A histidine near the end of a target helix is the landmark of this site on ClpS, the bacterial adaptor protein of the ATP-dependent Clp protease. The starting nanobody gathers its CDR3 around that ring. No affinity has been measured here, and every structure and outcome is a computational prediction.

The target sequence is: MKTELFPHLETIGEPESDTATIERFDAIEDNFAKAGNGYRVLLYNDDHTEVDDVIKQIIKATQCSVDKAVQIMLEAHHKGRAICYRGAREKCQKVALVLREIRLQCEVDCD

The starting nanobody is: EVQLVESGGGLVQPGGSLRLSCAASGYTSRLVYTGWYRQAPGKGREFVAAIYSLDYTKYADSVKGRFTISRDNSKNTVYLQMNSLRAEDTAVYYCAAEEYGSPGKIYWGQGTQVTVSS

Structure prediction before any mutation:
Amino acid sequence: MKTELFPHLETIGEPESDTATIERFDAIEDNFAKAGNGYRVLLYNDDHTEVDDVIKQIIKATQCSVDKAVQIMLEAHHKGRAICYRGAREKCQKVALVLREIRLQCEVDCD
Amino acid sequence: EVQLVESGGGLVQPGGSLRLSCAASGYTSRLVYTGWYRQAPGKGREFVAAIYSLDYTKYADSVKGRFTISRDNSKNTVYLQMNSLRAEDTAVYYCAAEEYGSPGKIYWGQGTQVTVSS
């Protein structure tokens, strides 16, 4: 049986916090093979962008699946930032330009 | 702030169906997901189903094929259609939502009781 991509929930008999049963989508797929040029695009979370817009823009910029875009958004949510693309410098710069069309915060750096 | 109000719980026979509703109010455009958790007596809360952006959905293995989560954005409401109910589905069902950028800050509804018995 295939395990869910979401992290396992911890079921706990009534501790002080009852939020421990929430399944989180913490698994971050290492789905961009390291490119020969070794660049990456880092996407940061923010406190103002609508979540639908974040997802749509990731898909527009990287041409990934909805599932992958949700995973990237969740990583940025949980960890403050996420690698959303790996590749050659010029492609990473294009990805960053598309993300910035709606003022998402991102960086291009060496991997 | 976001407020969540569940409805639609009740008593139903095994094999029956119920539809739960979770009405959301407040600023909902930054919610990562809206979803359902349940808590049976003497157990912790467990994940049931969640709906994300672009209607991407996830289900617990125990409910796949029987439960369907959906959303009506015009009503700011998320639904859980529960079919082929079993005694094991008896629980308080909670609506939950999490705000982007604030991991672990979860809005909870008050819960609605679902009881499946003969």
């Amino acid at each position: 049986m295939k395990t869910e991509l979401f992290p396992h929930l911890e079921t706990i008999g009534e501790p002080e916090s009852d939020t421990a049963t929430i399944e989180r989508f913490d698994a971050i797929e290492d789905n961009f093979a390291k490119a020969g040029n070794g660049y990456r695009v880092l996407l940061y979370n923010d406190d103002h962008t609508e979540v639908d817009d974040v997802i749509k823009q990731i898909i527009k910029a990287t041409q990934c699946s909805v599932d992958k875009a949700v995973q990237i958004m969740l990583e940025a949510h949980h960890k403050g930032r996420a690698i959303c693309y790996r590749g050659a410098r010029e492609k990473c710069q294009k990805v960053a330009l598309v993300l910035r069309e709606i003022r998402l915060q991102c960086e291009v750096d060496c991997d | 702030e976001v407020q969540l109000v569940e409805s639609g719980g009740g008593l139903v026979q095994p094999g029956g169906s119920l539809r739960l509703s979770c009405a959301a109010s407040g600023y909902t455009s930054r919610l990562v997901y809206t979803g359902w958790y349940r808590q049976a007596p003497g157990k912790g809360r467990e994940f049931v189903a969640a709906i994300y952006s672009l209607d991407y959905t996830k289900y617990a293995d125990s409910v796949k094929g029987r439960f369907t989560i959906s959303r009506d954005n015009s009503k700011n409401t998320v639904y859980l259609q529960m079919n082929s109910l079993r005694a094991e589905d008896t629980a308080v069902y909670y609506c939950a939502a999490e705000e982007y950028g604030s991991p672990g800050k979860i809005y909870w509804g008050q819960g609605t009781q679902v009881t499946v018995s003969s």

Numbering runs sequentially along each chain, without an antibody scheme. The histidine is target H77, which the binder touches with V32, E98, Y100, G101 and P103. Binder CDR1 follows the target's loop from D46 to E50, while CDR2 lies against the helices bearing D52, I55, V66 and V70. Each trial alters the working design, the best nanobody so far.

## Trial 1: S53F

The predicted effect of S53F, in CDR2, is strongly negative. The serine hydrogen-bonds to target D52 and fits against D52 and I55. Phenylalanine cannot make that bond and is probably too bulky, though the variant yields no reliable complex to inspect.

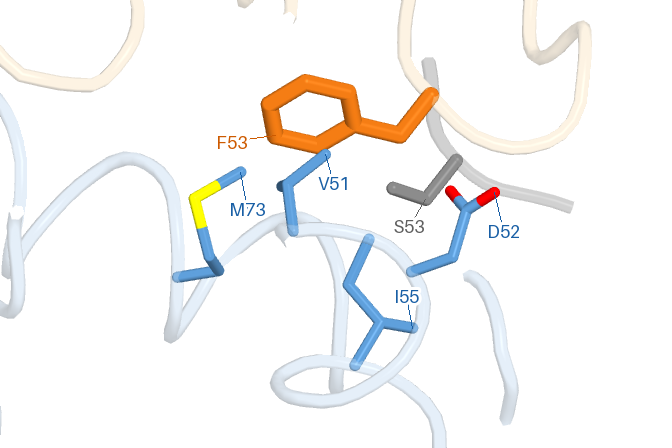
Binder S53F beside target V51, D52, I55 and M73, with the old side chain gray, the new one orange and target residues blue. In every panel, a dashed line is a polar contact in that particular model; the text follows the consensus of the predictions, so the two can differ.

## Trial 2: L54T

L54T, also in CDR2, is computed to be neutral and is not kept. Leucine touches target I55, K56 and V66, whereas the shorter threonine meets I55 and V70. As the binder shifts, its S53 and Y56 lose some packing and its E98 gains a hydrogen bond to target H8, changes that may cancel out.

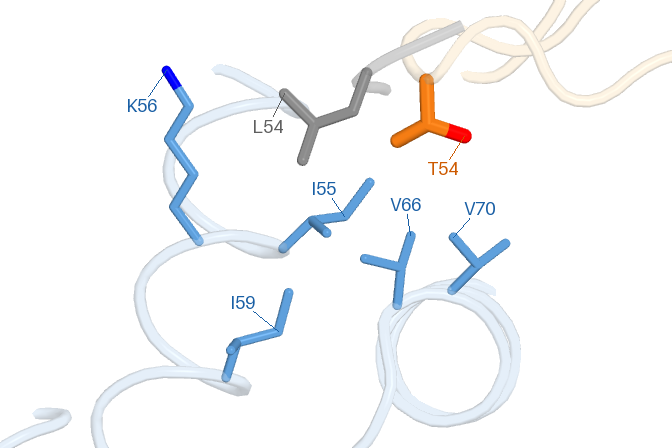
Binder L54T near target I55, K56, I59, V66 and V70.

## Trial 3: Y100H

Y100H, in CDR3, is computed to be highly unfavorable. The tyrosine sits among target N45, V51, M73 and H77, and with histidine the binder finds no dependable placement. A smaller, more polar ring is presumably a poor partner for the valine and methionine.

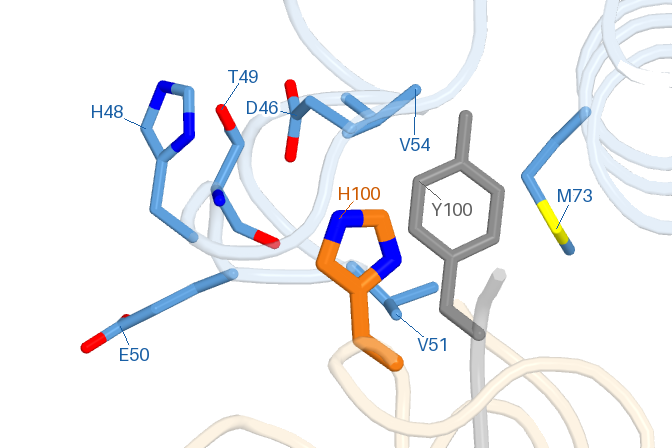
Binder Y100H, overlaid on the earlier pose, with target D46, H48, T49, E50, V51, V54 and M73.

## Trial 4: V32I

For V32I, in CDR1, the predicted effect is positive, and this becomes the working design. Isoleucine keeps valine's contacts with target M73 and H77 and also reaches V51. The extra carbon plausibly fills out this hydrophobic patch, although the pose moves and binder F47 leaves target L9.

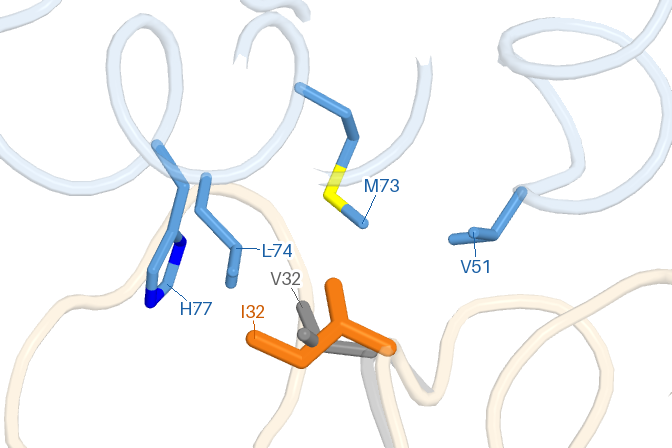
Binder V32I among target V51, M73, L74 and H77.

## Trial 5: Y100F

Y100F leaves the prediction essentially unchanged, so tyrosine stays. Phenylalanine gives up target N45 but holds V51, M73 and H77, while a shift moves binder I32 from target V51 to L74. Set beside the histidine result, this suggests that the large hydrophobic ring matters and the hydroxyl is dispensable.

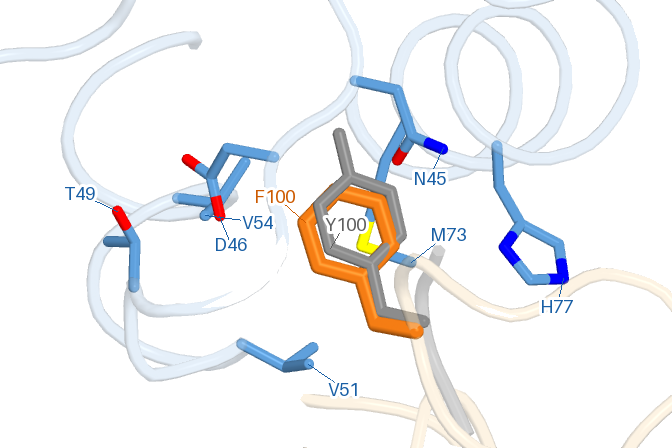
Binder Y100F, with the old binder overlaid on the new pose, near target N45, D46, T49, V51, V54, M73 and H77.

## Trial 6: G101R

G101R, in CDR3, has a strongly negative predicted effect. Glycine hydrogen-bonds to target H77 through its backbone, and the arginine variant cannot be placed with confidence. There may be no room for a long side chain, or the loop may need a conformation that glycine adopts most easily.

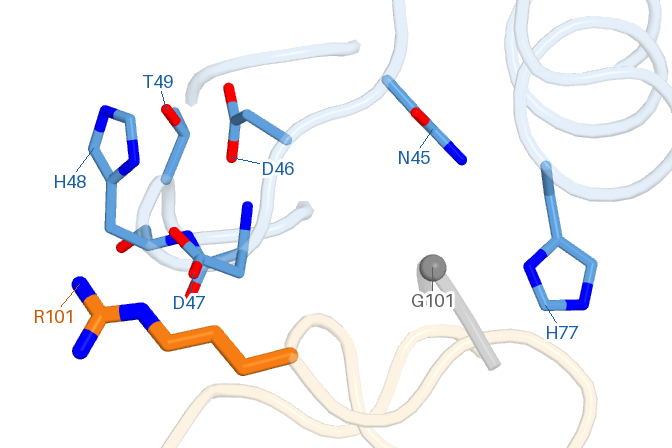
Binder G101R, overlaid on the earlier pose, with target N45, D46, D47, H48, T49 and H77.

## Trial 7: R30N

The CDR1 change R30N is computed to be unfavorable. Arginine forms a salt bridge with target D46, hydrogen-bonds to the backbone of D46 and T49, and lies against D47 and H48. The shorter, uncharged asparagine settles instead by E50 and V51, bonding to the V51 backbone, and binder S29 loses its hold on both. New contacts from binder E98 to target H78 and from Y100 to V54 apparently do not compensate.

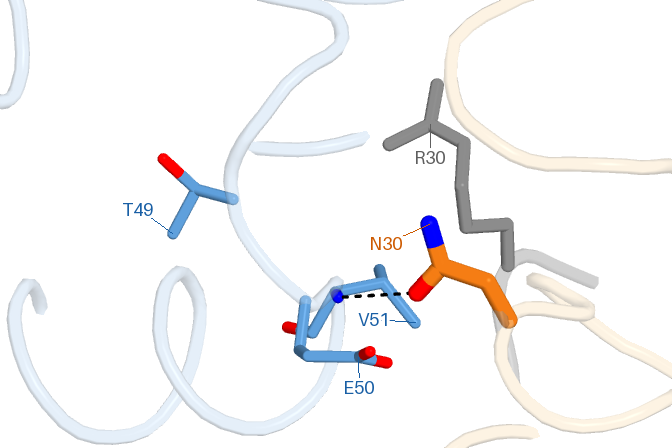
Binder R30N, with the old binder overlaid on the new pose, beside target T49, E50 and V51.

## Trial 8: Y52E

With Y52E, in CDR2, the predicted effect is negative. The tyrosine covers target V70 and L74, but glutamate only grazes V70, and a carboxylate is ill suited to such a nonpolar surface. The binder also shifts, gaining some packing elsewhere but breaking the hydrogen bond from its S53 to target D52.

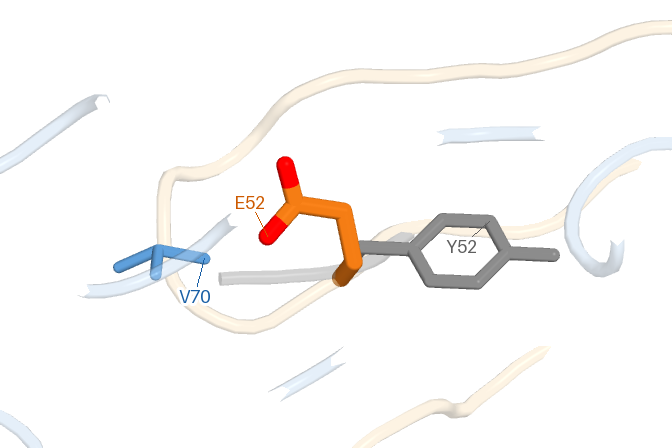
Binder Y52E, with the old binder overlaid on the new pose, next to target V70.

## Trial 9: K58E

K58E, at the end of CDR2, is computed to be favorable and joins V32I in the working design. The lysine has no consistent target contact at this stage, and glutamate merely brushes target P7. The pose shifts and binder I32 loses target V51, so the contacts do not explain the gain.

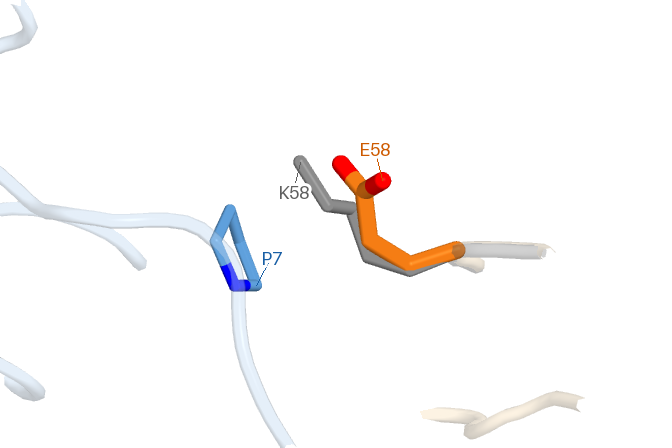
Binder K58E, with the old binder overlaid on the new pose, near target P7.

## Trial 10: R30H

The predicted effect of R30H is negative, and large. Histidine makes only glancing contact with target E50 and V51, leaving arginine's salt bridge and backbone bonds unreplaced. Despite gains elsewhere, binder S29 loses its backbone bond to V51 and I32 comes off target H77. Arginine seems to position the whole of CDR1.

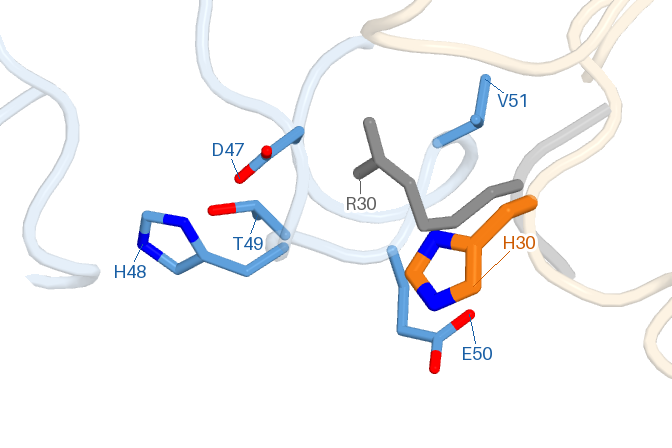
Binder R30H, with the old binder overlaid on the new pose, near target D47, H48, T49, E50 and V51.

## Trial 11: G101L

G101L is computed to be very unfavorable. Where glycine bonds through its backbone to target H77, leucine gives no trustworthy complex. Since a nonpolar side chain fares as badly as a charged one, crowding or backbone geometry is a likelier cause than charge.

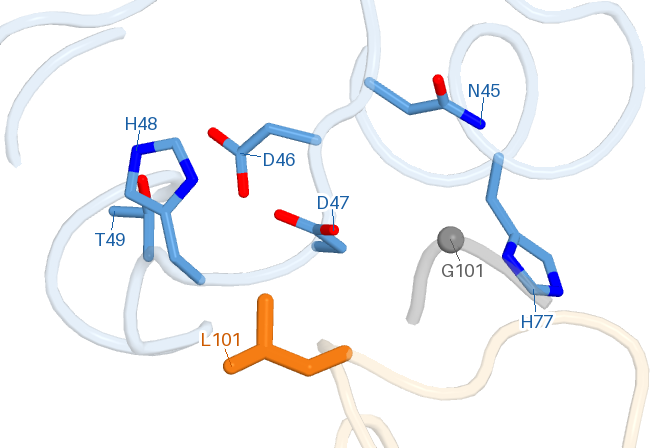
Binder G101L, overlaid on the earlier pose, with target N45, D46, D47, H48, T49 and H77.

## Trial 12: R30N

R30N, now made with K58E present, again has a negative predicted effect. Asparagine bonds to the backbone of both target T49 and V51 this time, but the D46 salt bridge is gone and binder S29 again loses E50 and V51. Neutral hydrogen bonds appear to be no substitute for arginine's reach and charge.

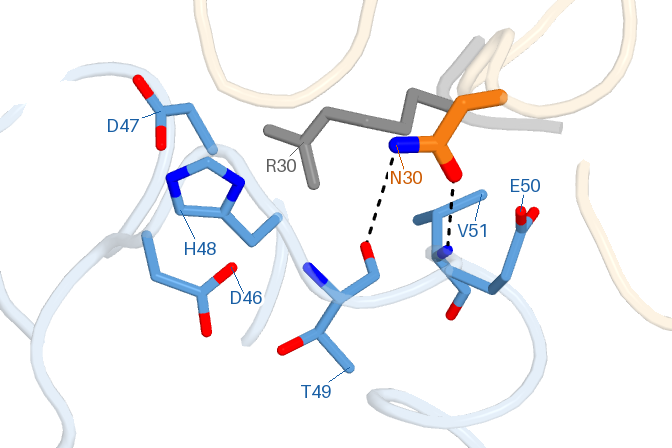
Binder R30N alongside target D46, D47, H48, T49, E50 and V51.

## Trial 13: S29G

For S29G, in CDR1, the predicted effect is positive, and the change is carried forward. Glycine gives up serine's contact with target E50 but keeps the backbone-to-backbone hydrogen bond with V51. Binder Y27 now rests against E50 and hydrogen-bonds to it, and R30 adds packing against target T49. Removing the side chain may let its neighbors settle closer.

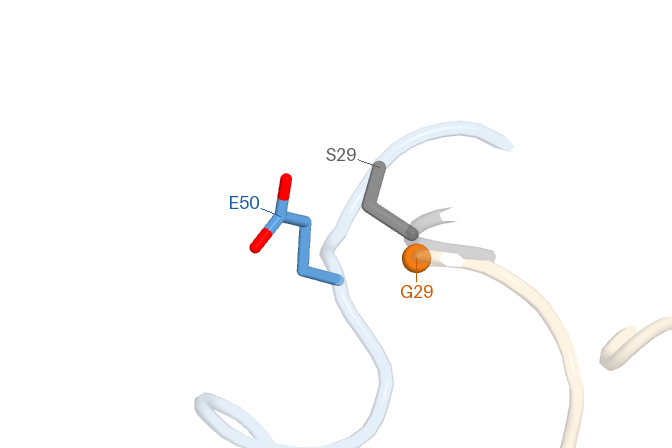
Binder S29G next to target E50.

## Trial 14: K105L

K105L, in CDR3, makes no appreciable difference to the prediction and is dropped. Neither lysine nor leucine makes lasting contact with the target, which fits that result. Elsewhere, binder K64 comes near the like-charged target K2, with no evident cost.

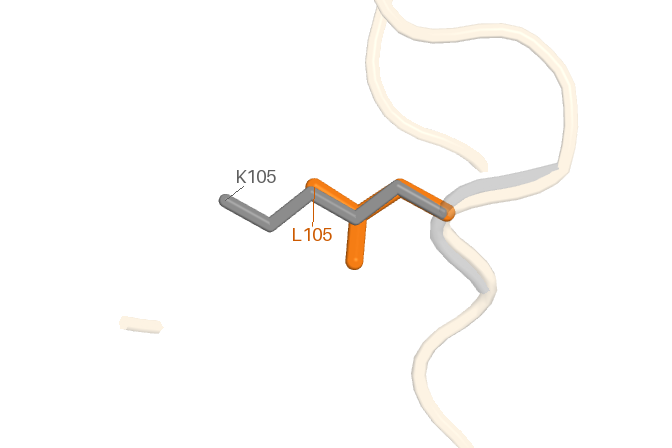
Binder K105L, with no target residue close enough to be drawn.

## Trial 15: L54F

L54F is computed to be unfavorable. Leucine by now touches only target V66, and phenylalanine adds I55 and K56. However, binder R30 loses its packing against target T49, and target H8 loses both its contact with binder Y33 and its hydrogen bond with Y52. Given that threonine was tolerated earlier, the ring's bulk may be disturbing the wider fit.

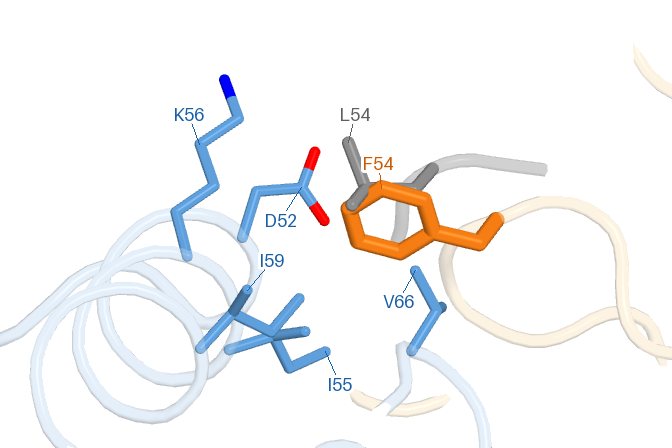
Binder L54F near target D52, I55, K56, I59 and V66.

## Trial 16: Y100D

Y100D has a severely negative predicted effect. No credible complex emerges once the ring among target N45, V51, M73 and H77 is gone. Aspartate would put a short, charged group into partly hydrophobic surroundings close to the acidic D46, which probably accounts for the loss.

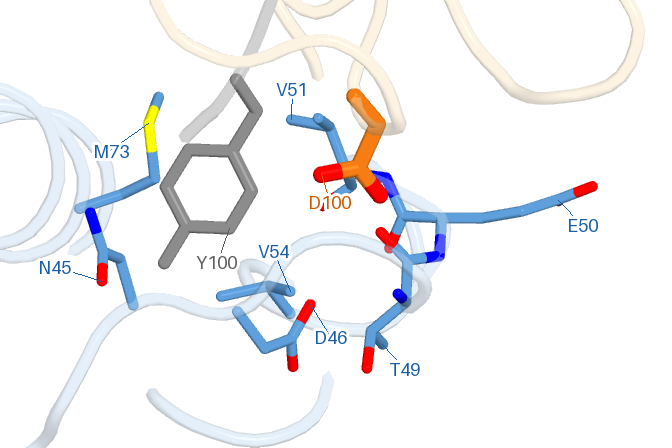
Binder Y100D, overlaid on the earlier pose, with target N45, D46, T49, E50, V51, V54 and M73.

## Trial 17: S53N

S53N is computed to be strongly unfavorable. Asparagine preserves serine's hydrogen bond to target D52 and its packing with D52 and I55, even adding V51. Farther away, binder Y37 and Y52 lose their hydrogen bonds to target H8, and R30 no longer nestles against T49. Together with the phenylalanine result, this points to a tight size limit, although the local contacts alone do not explain so large a drop.

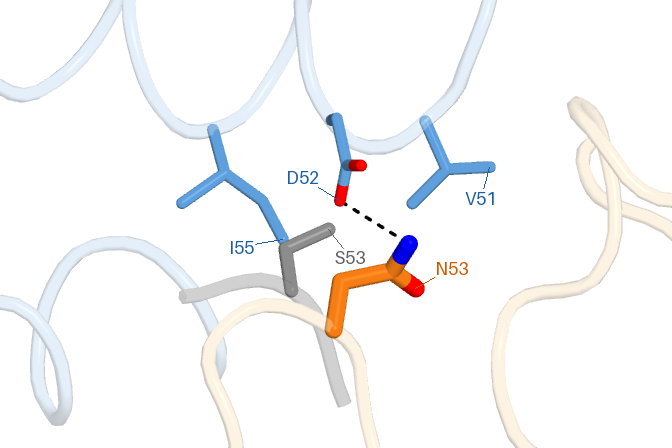
Binder S53N beside target V51, D52 and I55.

## Trial 18: Y27E

The predicted effect of Y27E, in CDR1, is neutral, and tyrosine is retained. Glutamate loses the hydrogen bond and packing with target E50, and binder R30 loses its packing against T49. These are the contacts that arrived with S29G, so they are unlikely to be the whole reason for that gain.

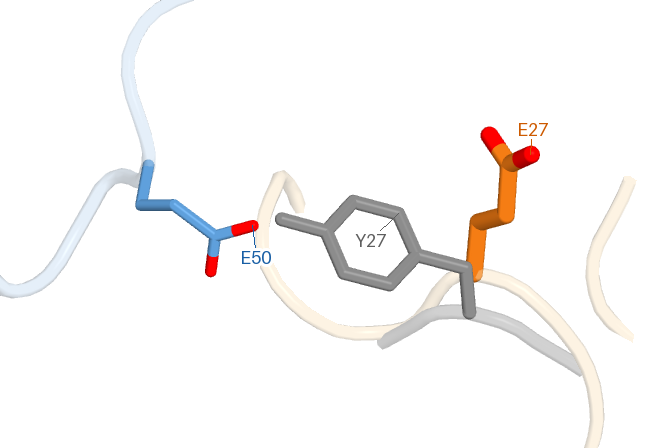
Binder Y27E near target E50.

## What this target wants

The best design carries S29G/V32I/K58E. It is computed to be far more favorable than the start, and its interface is predicted with confidence.

The final sequence is: EVQLVESGGGLVQPGGSLRLSCAASGYTGRLIYTGWYRQAPGKGREFVAAIYSLDYTEYADSVKGRFTISRDNSKNTVYLQMNSLRAEDTAVYYCAAEEYGSPGKIYWGQGTQVTVSS

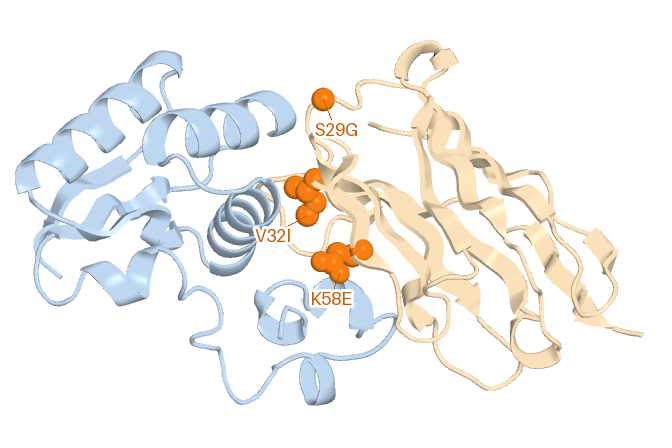
The whole final complex, with the target pale blue, the binder pale orange and the side chains that differ from the start as orange spheres.

The predictions favor hydrophobic packing around target V51, M73 and H77, supplied by a tyrosine or phenylalanine at binder position 100 and an isoleucine at 32. Beside them, glycine is preferred at 101, with its backbone bonded to H77. The acidic loop around target D46 calls for arginine at binder 30, and glycine at 29 suffices for the backbone bond to V51. In CDR2, the predictions favor tyrosine at 52 to cover target V70 and L74, and a small serine at 53 to bond with D52.

Glutamate is favored over lysine at binder 58, for unclear reasons. In the final model it touches target L9, in an N-terminal stretch that also meets binder framework residues Y37, R45, F47 and W108, none of them tested. Binder positions 27 and 105 tolerate the replacements tried, and 54 accepts leucine or threonine.

The changes to avoid, on these predictions, are added bulk at binder 53, 54 or 101, a smaller polar or charged residue at 100, an acid at 52, and a shorter substitute for the arginine at 30.